# A nanobody against a DUF4325 domain-containing protein

The target was a DUF4325 domain-containing protein from Flavobacteriaceae, and the binder was a nanobody (VHH). All structures and binding changes described here came from a computational model, and none was observed experimentally.

Target sequence: MIQIELNKKYGPVISDEESKLIYDELINLIDNNKTVKLNFKDIITMSTKSAKRIFGEIYFKMKPEDFYNRIIIENASSILQEIIYDSIINYSEGENK

Starting nanobody: QVQLAESGGGLVQAGGSLRLSCAASGRTFSILDMGWFRQAPGKERDFVAGIRLSNGSTYYADSVKGRFTITRDNYKNTLYLQMDSLKPEDTAVYYCKGYYRTYSNILFAPVWGQGTLVTVSS

Computed backbone of the complex, before any changes:
């Protein structure tokens, strides 16, 4: 299992540019049969666009079983949980292409 | 918070059909994805079919494509697995599984039903 400490790598706010880096890292890890734990401790916020890029795109790229078992999302604030959840529920496949 | 209950298992002859049901209860609004798994005697639990509730898309294991159909009844919060052209190798305990949003430290969690036995005789 690979753990990513998002605050340590990107600080307390995830920029739209950083969301591309996070997405690329996740895709690479998934393609190499890794399980990833994303630790959102001390992350204040990110944009809806960033959340859709990271989670909406990966959620629809992966089979549901793979997504839930291989991408573990932990320690997000209530507000950030809503942003992440909404990014998955309101995502249209291909939306950012 | 979310509970799943399977029904519809039984004994059926090869070439026959059977429909499994999975009734969801509790905080069913929080469920994002549902699916069916099966465990044959002496084997690990394997994926059979899944449905993404947000857009209705479905996925099937290669061994059941064209024979099994997963559907959901929105009014009854019930997941179905229609199994046609059954073979002895389909003999297993069939489990319903869901993934739901928590409001805890880990955003998503699984829930399983108790299982229902399907026996396909030659």

Residues are numbered sequentially along each chain, without an antibody numbering scheme.

The starting design used all three of its CDR loops. Binder Asp33 in CDR1 and Arg52 in CDR2 met the target around Tyr59, Pro64 and Tyr68, while binder Phe37, Lys97 and Tyr99 gathered at target Glu65. Further along CDR3, the backbone paired with target Ile73 and Asn75, and side chains lay against the helix bearing Gln81, Glu82 and Tyr85.

Each round was made on, and compared with, the best design so far, called the reference.

## Round 1: D33G

D33G, in CDR1, was predicted to impair binding severely. Binder Asp33 had hydrogen-bonded to target Tyr59 and Tyr68 and rested against both, as well as Pro64. With glycine, the model found no reliable way to seat the nanobody, suggesting that the carboxylate anchored the complex. The starting design remained the reference.

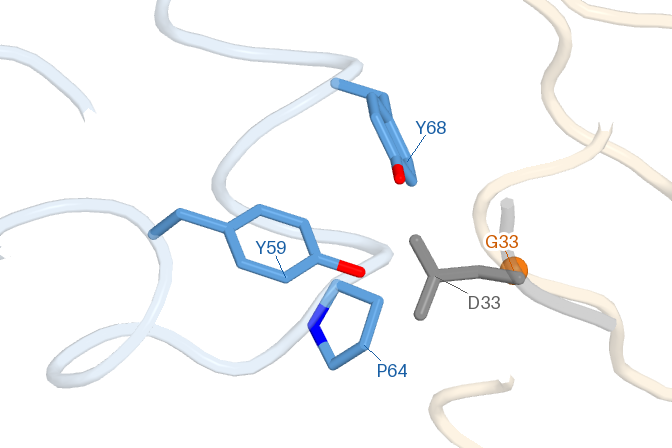
The D33G site with target Tyr59, Pro64 and Tyr68; in the close-ups, old side chains are gray, new ones orange and target residues blue. Here and below, any dashes link polar atoms that lie close in one sampled model; the text goes by what most predictions agree on, which may be fewer bonds.

## Round 2: R52I

A large loss of binding was predicted for R52I, in CDR2, and it was dropped. Binder Arg52 had lain across target Tyr59, Phe60 and Pro64, hydrogen-bonding to Tyr59 and to the backbone of Tyr59 and Met62. Isoleucine only grazed Tyr59 and Pro64, and binder Tyr99 no longer leaned on target Glu65. The site apparently needed arginine's reach and its ability to donate hydrogen bonds where a target helix ended.

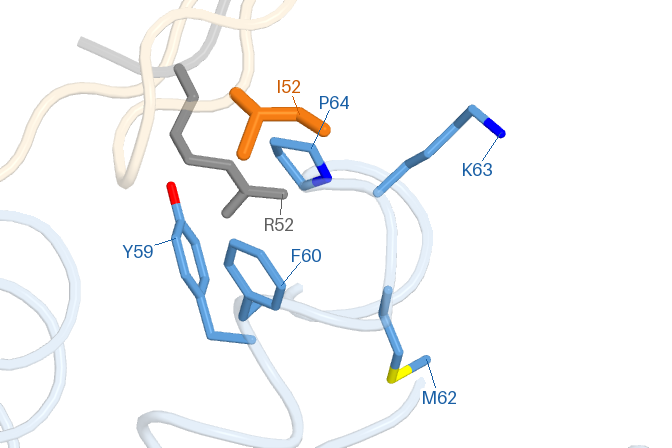
R52I beside target Tyr59, Phe60, Met62 and Pro64.

## Round 3: Y99S+R101N

Together, Y99S+R101N in CDR3 were predicted to impair binding greatly. Binder Tyr99 had hydrogen-bonded to target Glu65 and touched Tyr68, while binder Arg101 had formed a salt bridge with target Glu82 and lain against Tyr85. With both shortened, no dependable arrangement of the complex emerged. The loss could not be assigned to either substitution, and neither was kept.

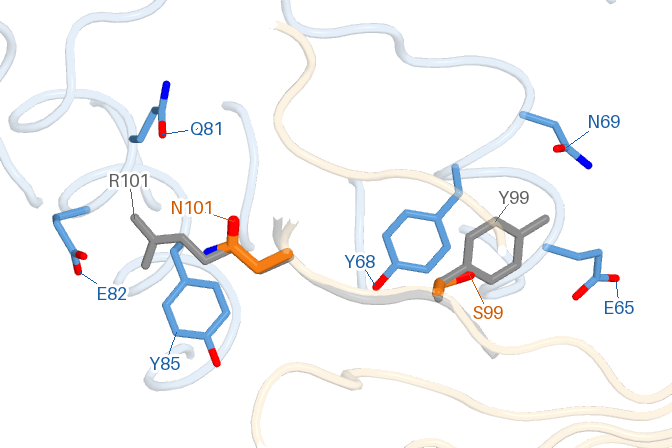
Y99S+R101N with target Glu65, Tyr68, Glu82 and Tyr85.

## Round 4: S104T+N105L

The CDR3 pair S104T+N105L was predicted to impair binding and was set aside. The binder's backbone hydrogen bonds survived, from position 104 to target Gln81 and from position 105 to target Asn75. Leucine did give up the side-chain hydrogen bond to Asn75, and threonine's branch may have constrained the loop, but their effects could not be separated.

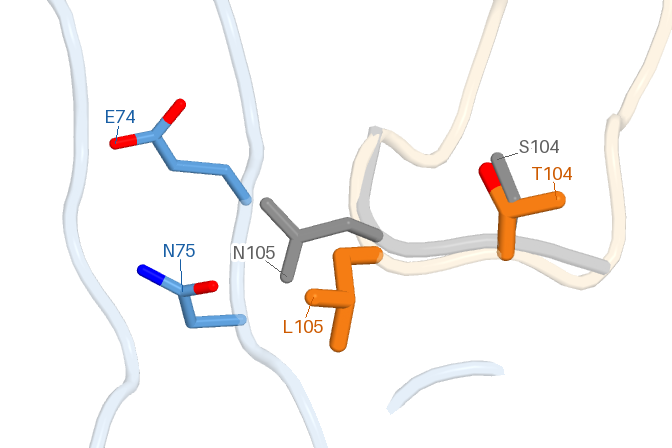
S104T+N105L near target Glu74 and Asn75.

## Round 5: S104G+L107M

S104G+L107M, also in CDR3, was predicted to improve binding and became the reference. Glycine preserved the backbone hydrogen bond to target Gln81. Methionine kept leucine's backbone pairing with target Ile73 and its contacts with Ile73, Gln81 and Ile84, and also reached Tyr85. A longer, flexible side chain may have filled this largely hydrophobic patch better, or glycine may have eased the loop's shape; neither was tested alone.

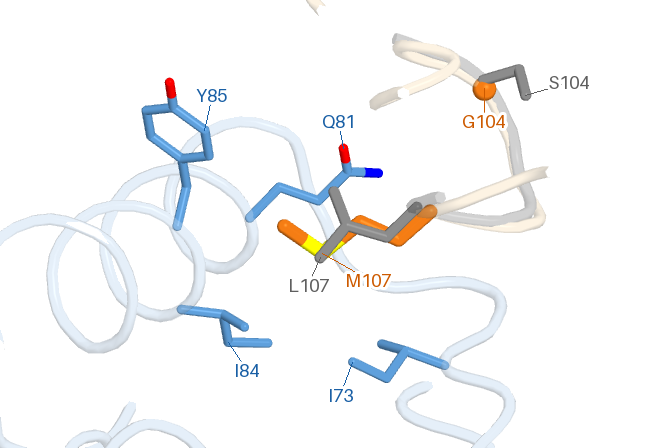
S104G+L107M with target Ile73, Gln81, Ile84 and Tyr85.

## Round 6: D33E

For D33E, the prediction was a steep decline in binding, so the aspartate stayed. Glutamate still hydrogen-bonded to target Tyr59 and touched Tyr59, Pro64 and Tyr68, but the hydrogen bond to Tyr68 was gone. Charge alone was therefore insufficient: the extra methylene probably put the carboxylate out of position for bridging the tyrosines.

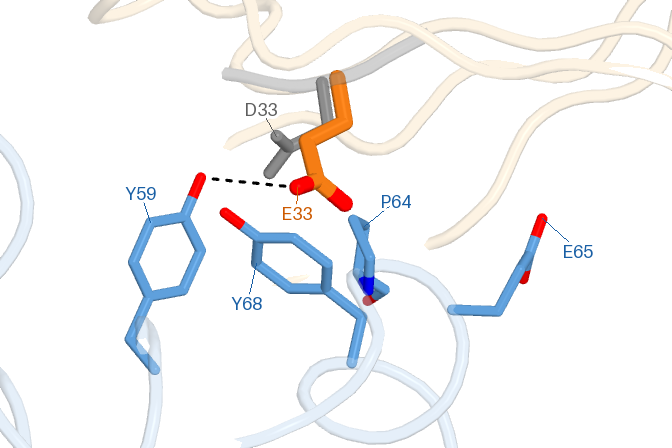
D33E among target Tyr59, Pro64, Glu65 and Tyr68.

## Round 7: N105P

N105P left predicted binding essentially unchanged and was not adopted. In this reference, binder Asn105 held target Asn75 only through a hydrogen bond between their backbones, and proline retained it. Since proline has no amide hydrogen, the bond presumably used the binder's carbonyl.

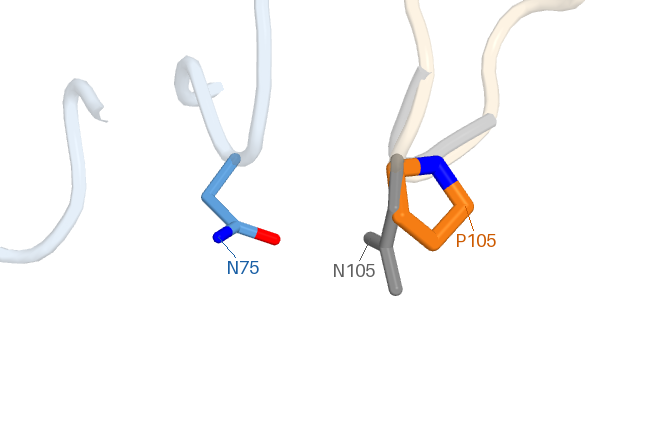
N105P next to target Asn75.

## Round 8: R101L

R101L was predicted to improve binding and was carried forward. Leucine surrendered arginine's salt bridge to target Glu82 but still lay against Gln81 and Tyr85. Elsewhere, binder Leu32 gained contact with target Tyr68 and Ile88, and binder Tyr103 with target Ser78, while binder Phe108 slipped off target Ile73 and Ile88.

An exposed salt bridge often earns little, because both charges must shed water to form it. A compact hydrophobic group against the tyrosine ring was plausibly worth more.

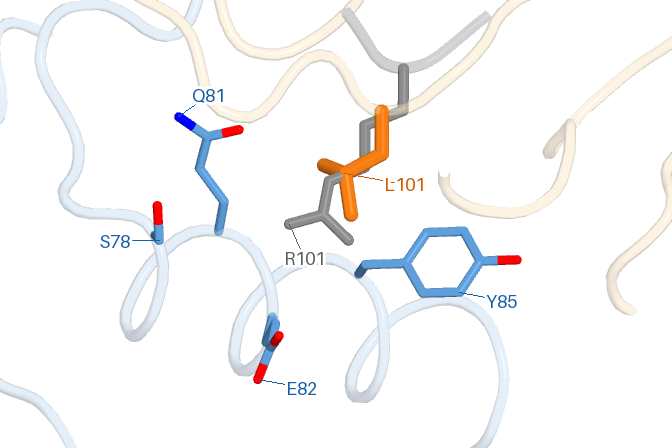
R101L with target Ser78, Gln81, Glu82 and Tyr85.

## Round 9: D33L

Binding was predicted to suffer heavily with D33L, which was discarded. Leucine resembles aspartate in shape but cannot hydrogen-bond through its side chain, and it made no lasting contact with the target. Binder Arg52 also lost its packing on target Tyr59 and its bond to that residue's backbone, and binder Leu32 left target Ile88. As with glycine and glutamate, the likely cause was the loss of a precisely placed carboxylate.

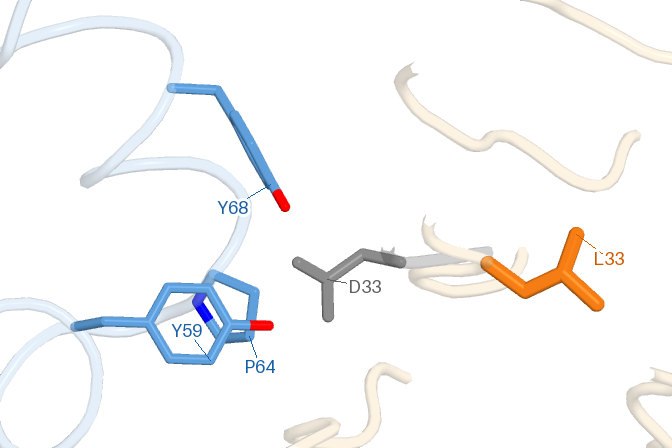
D33L facing target Tyr59, Pro64 and Tyr68.

## Round 10: Y99Q+G104V

Y99Q+G104V was predicted to impair binding, and the reference stood. Glutamine still touched target Tyr68 but lost all of tyrosine's contact with Glu65, including the hydrogen bond. Valine kept the backbone bond to target Gln81. The missing Glu65 interaction was the visible cost, although added bulk at binder position 104 could also have contributed.

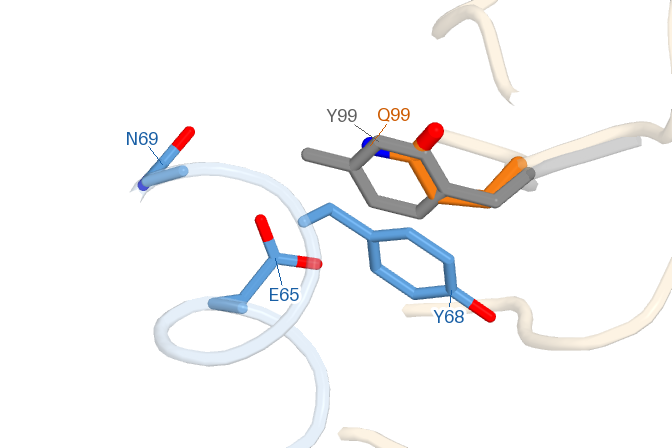
Y99Q with target Glu65, Tyr68 and Asn69.

## Round 11: N105P

Tried again, now with Leu101 in the binder, N105P made no appreciable difference to predicted binding and was not kept. The backbone bond to target Asn75 persisted, again suggesting that the asparagine side chain was dispensable.

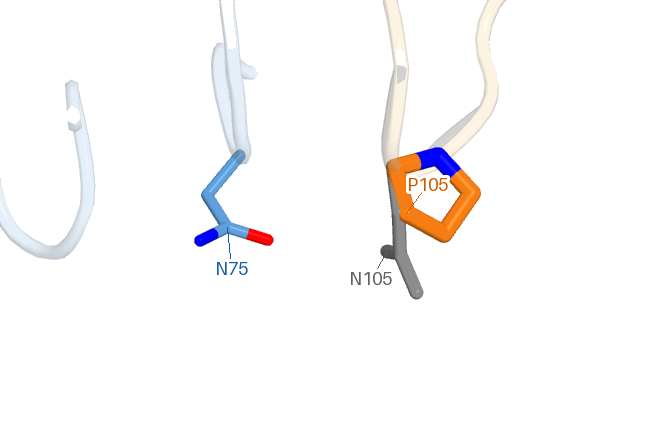
N105P and target Asn75.

## Round 12: S54I

The CDR2 substitution S54I was predicted to improve binding, giving a new reference. Serine had touched only target Ile89, whereas isoleucine spanned Ile89 and Phe60. Binder Asn55 lost its own contact with Phe60, and binder Leu32 drew away from target Tyr68. Covering the neighbouring hydrophobic side chains with a nonpolar group probably outweighed those losses.

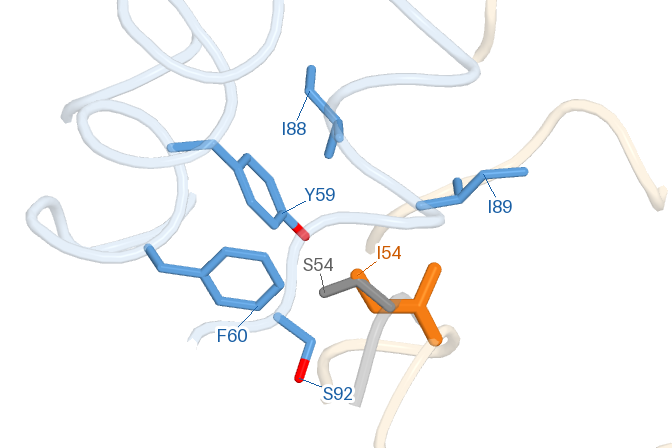
S54I near target Tyr59, Phe60, Ile88 and Ile89.

## Round 13: Y99K

Y99K was predicted to impair binding sharply and was rejected. Lysine might have paired with target Glu65, yet it touched only Tyr68, and tyrosine's hydrogen bond and packing with Glu65 disappeared. Consistent with the serine and glutamine variants, the site seemed to need a rigid ring that held a hydroxyl against the glutamate.

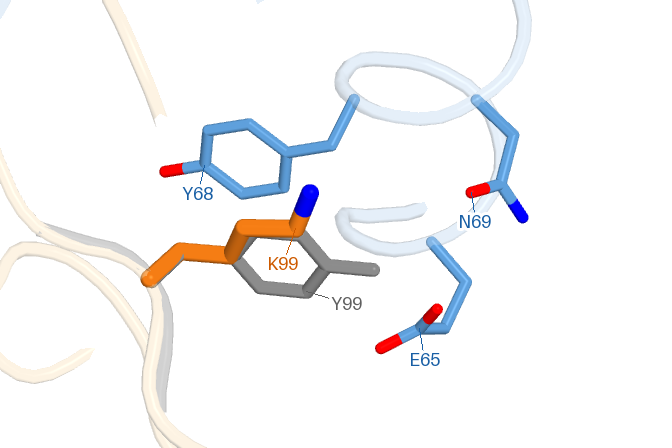
Y99K beside target Glu65, Tyr68 and Asn69.

## Round 14: S57K+N105P

Improved binding was predicted for S57K+N105P, and both substitutions entered the reference. Neither serine nor lysine at binder position 57, in CDR2, touched the target consistently, and proline kept the backbone bond to target Asn75. The binder's Tyr59 gained contact with target Lys63, while binder Asp33 stopped packing against the target's Tyr59.

N105P alone had been neutral on earlier references, which hinted at a role for the lysine. However, S57K was never tested alone, and the contacts did not clearly explain the gain.

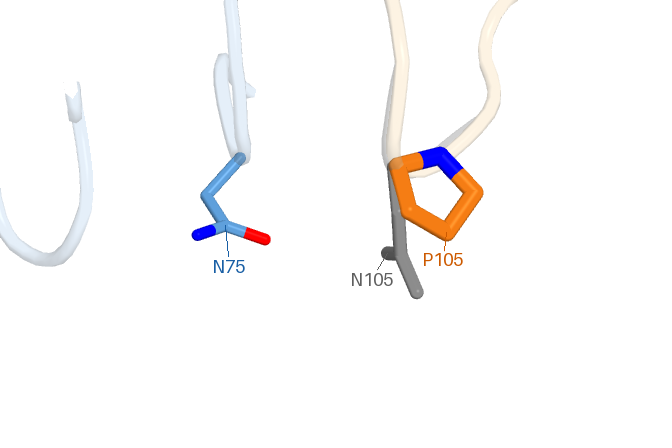
N105P alongside target Asn75.

## Round 15: Y103F+P105T

With Y103F+P105T in CDR3, predicted binding stayed about level, and the reference was retained. Phenylalanine lost tyrosine's hydrogen bond to target Glu82, but kept its contacts with Ser78 and Glu82 and its backbone bond to Gln81, against which it now also packed. Threonine maintained the backbone link to target Asn75. The hydroxyl of binder Tyr103 thus appeared nonessential, unless opposing effects cancelled.

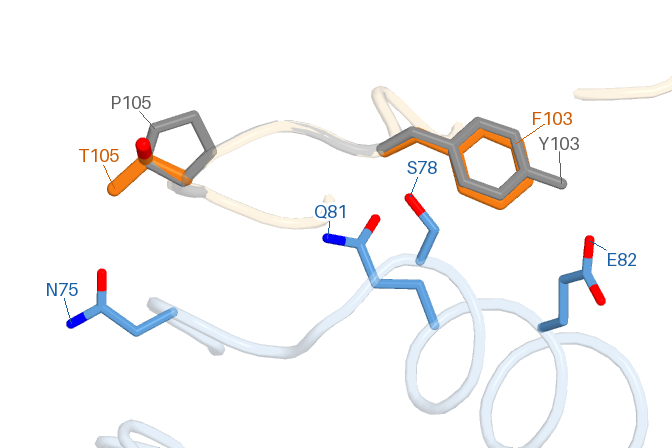
Y103F+P105T with target Asn75, Ser78, Gln81 and Glu82.

## Round 16: F29L

F29L, in CDR1, had no clear effect on predicted binding and was not taken up. Both residues hydrogen-bonded to target Tyr85 through the binder's backbone, which probably explained why the side-chain exchange mattered so little.

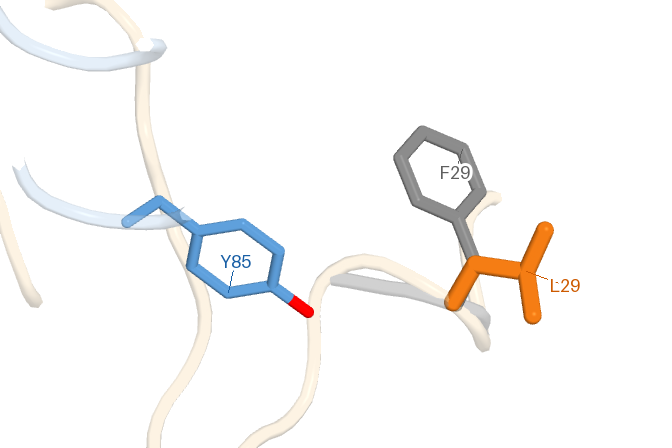
F29L near target Tyr85.

## Round 17: G104N

G104N was predicted to impair binding strongly, and glycine was kept. The backbone bond to target Gln81 remained, so the contacts did not account for the loss. The loop may have had little room here, or favored a conformation easiest for small residues. That would also fit the poorer predictions for the pairs containing threonine or valine at this position.

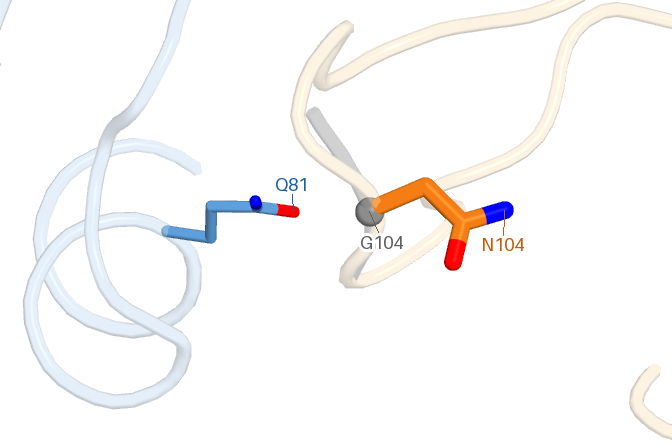
G104N next to target Gln81.

## The final design

The best design was the reference from round 14, carrying S54I+S57K+R101L+S104G+N105P+L107M. It was predicted to bind far better than the starting nanobody, and its interface was modelled with confidence.

Final nanobody: QVQLAESGGGLVQAGGSLRLSCAASGRTFSILDMGWFRQAPGKERDFVAGIRLINGKTYYADSVKGRFTITRDNYKNTLYLQMDSLKPEDTAVYYCKGYYLTYGPIMFAPVWGQGTLVTVSS

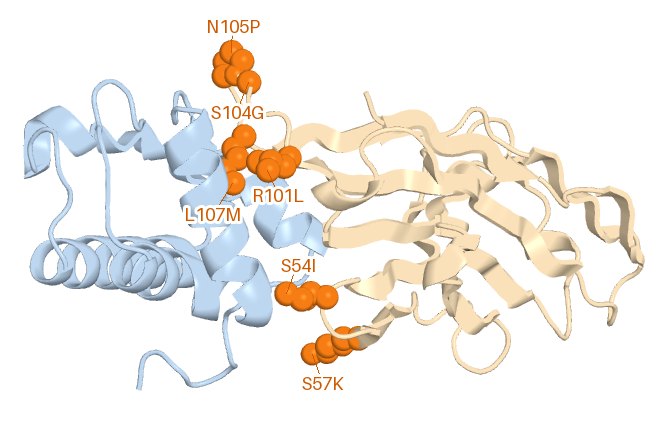
The whole final complex, with the target pale blue, the binder pale orange and side chains that differ from the start shown as orange spheres.

## What this target wants from a binder

The predictions favored an exact polar core. Binder Asp33 bridged target Tyr59 and Tyr68, binder Arg52 bonded to the target backbone at Tyr59 and Met62, and binder Tyr99 engaged target Glu65 alongside the salt bridge from binder Lys97. Every design that replaced Asp33, Arg52 or Tyr99 was predicted to bind less well, even when the charge was conserved or looked complementary.

Around that core, they favored hydrophobic side chains: isoleucine at binder position 54 against target Phe60 and Ile89, and leucine at 101 against target Gln81 and Tyr85, even at the cost of a salt bridge. Methionine at 107, over target Ile73, Ile84 and Tyr85, and lysine at 57 were each favored only as part of a pair.

CDR3 also held target Ile73, Asn75 and Gln81 through its backbone. There the predictions tolerated asparagine, proline or threonine at binder position 105, and either aromatic ring tried at 103. At 104 they favored a very small residue, with glycine in the best design, and argued against larger side chains, most clearly asparagine.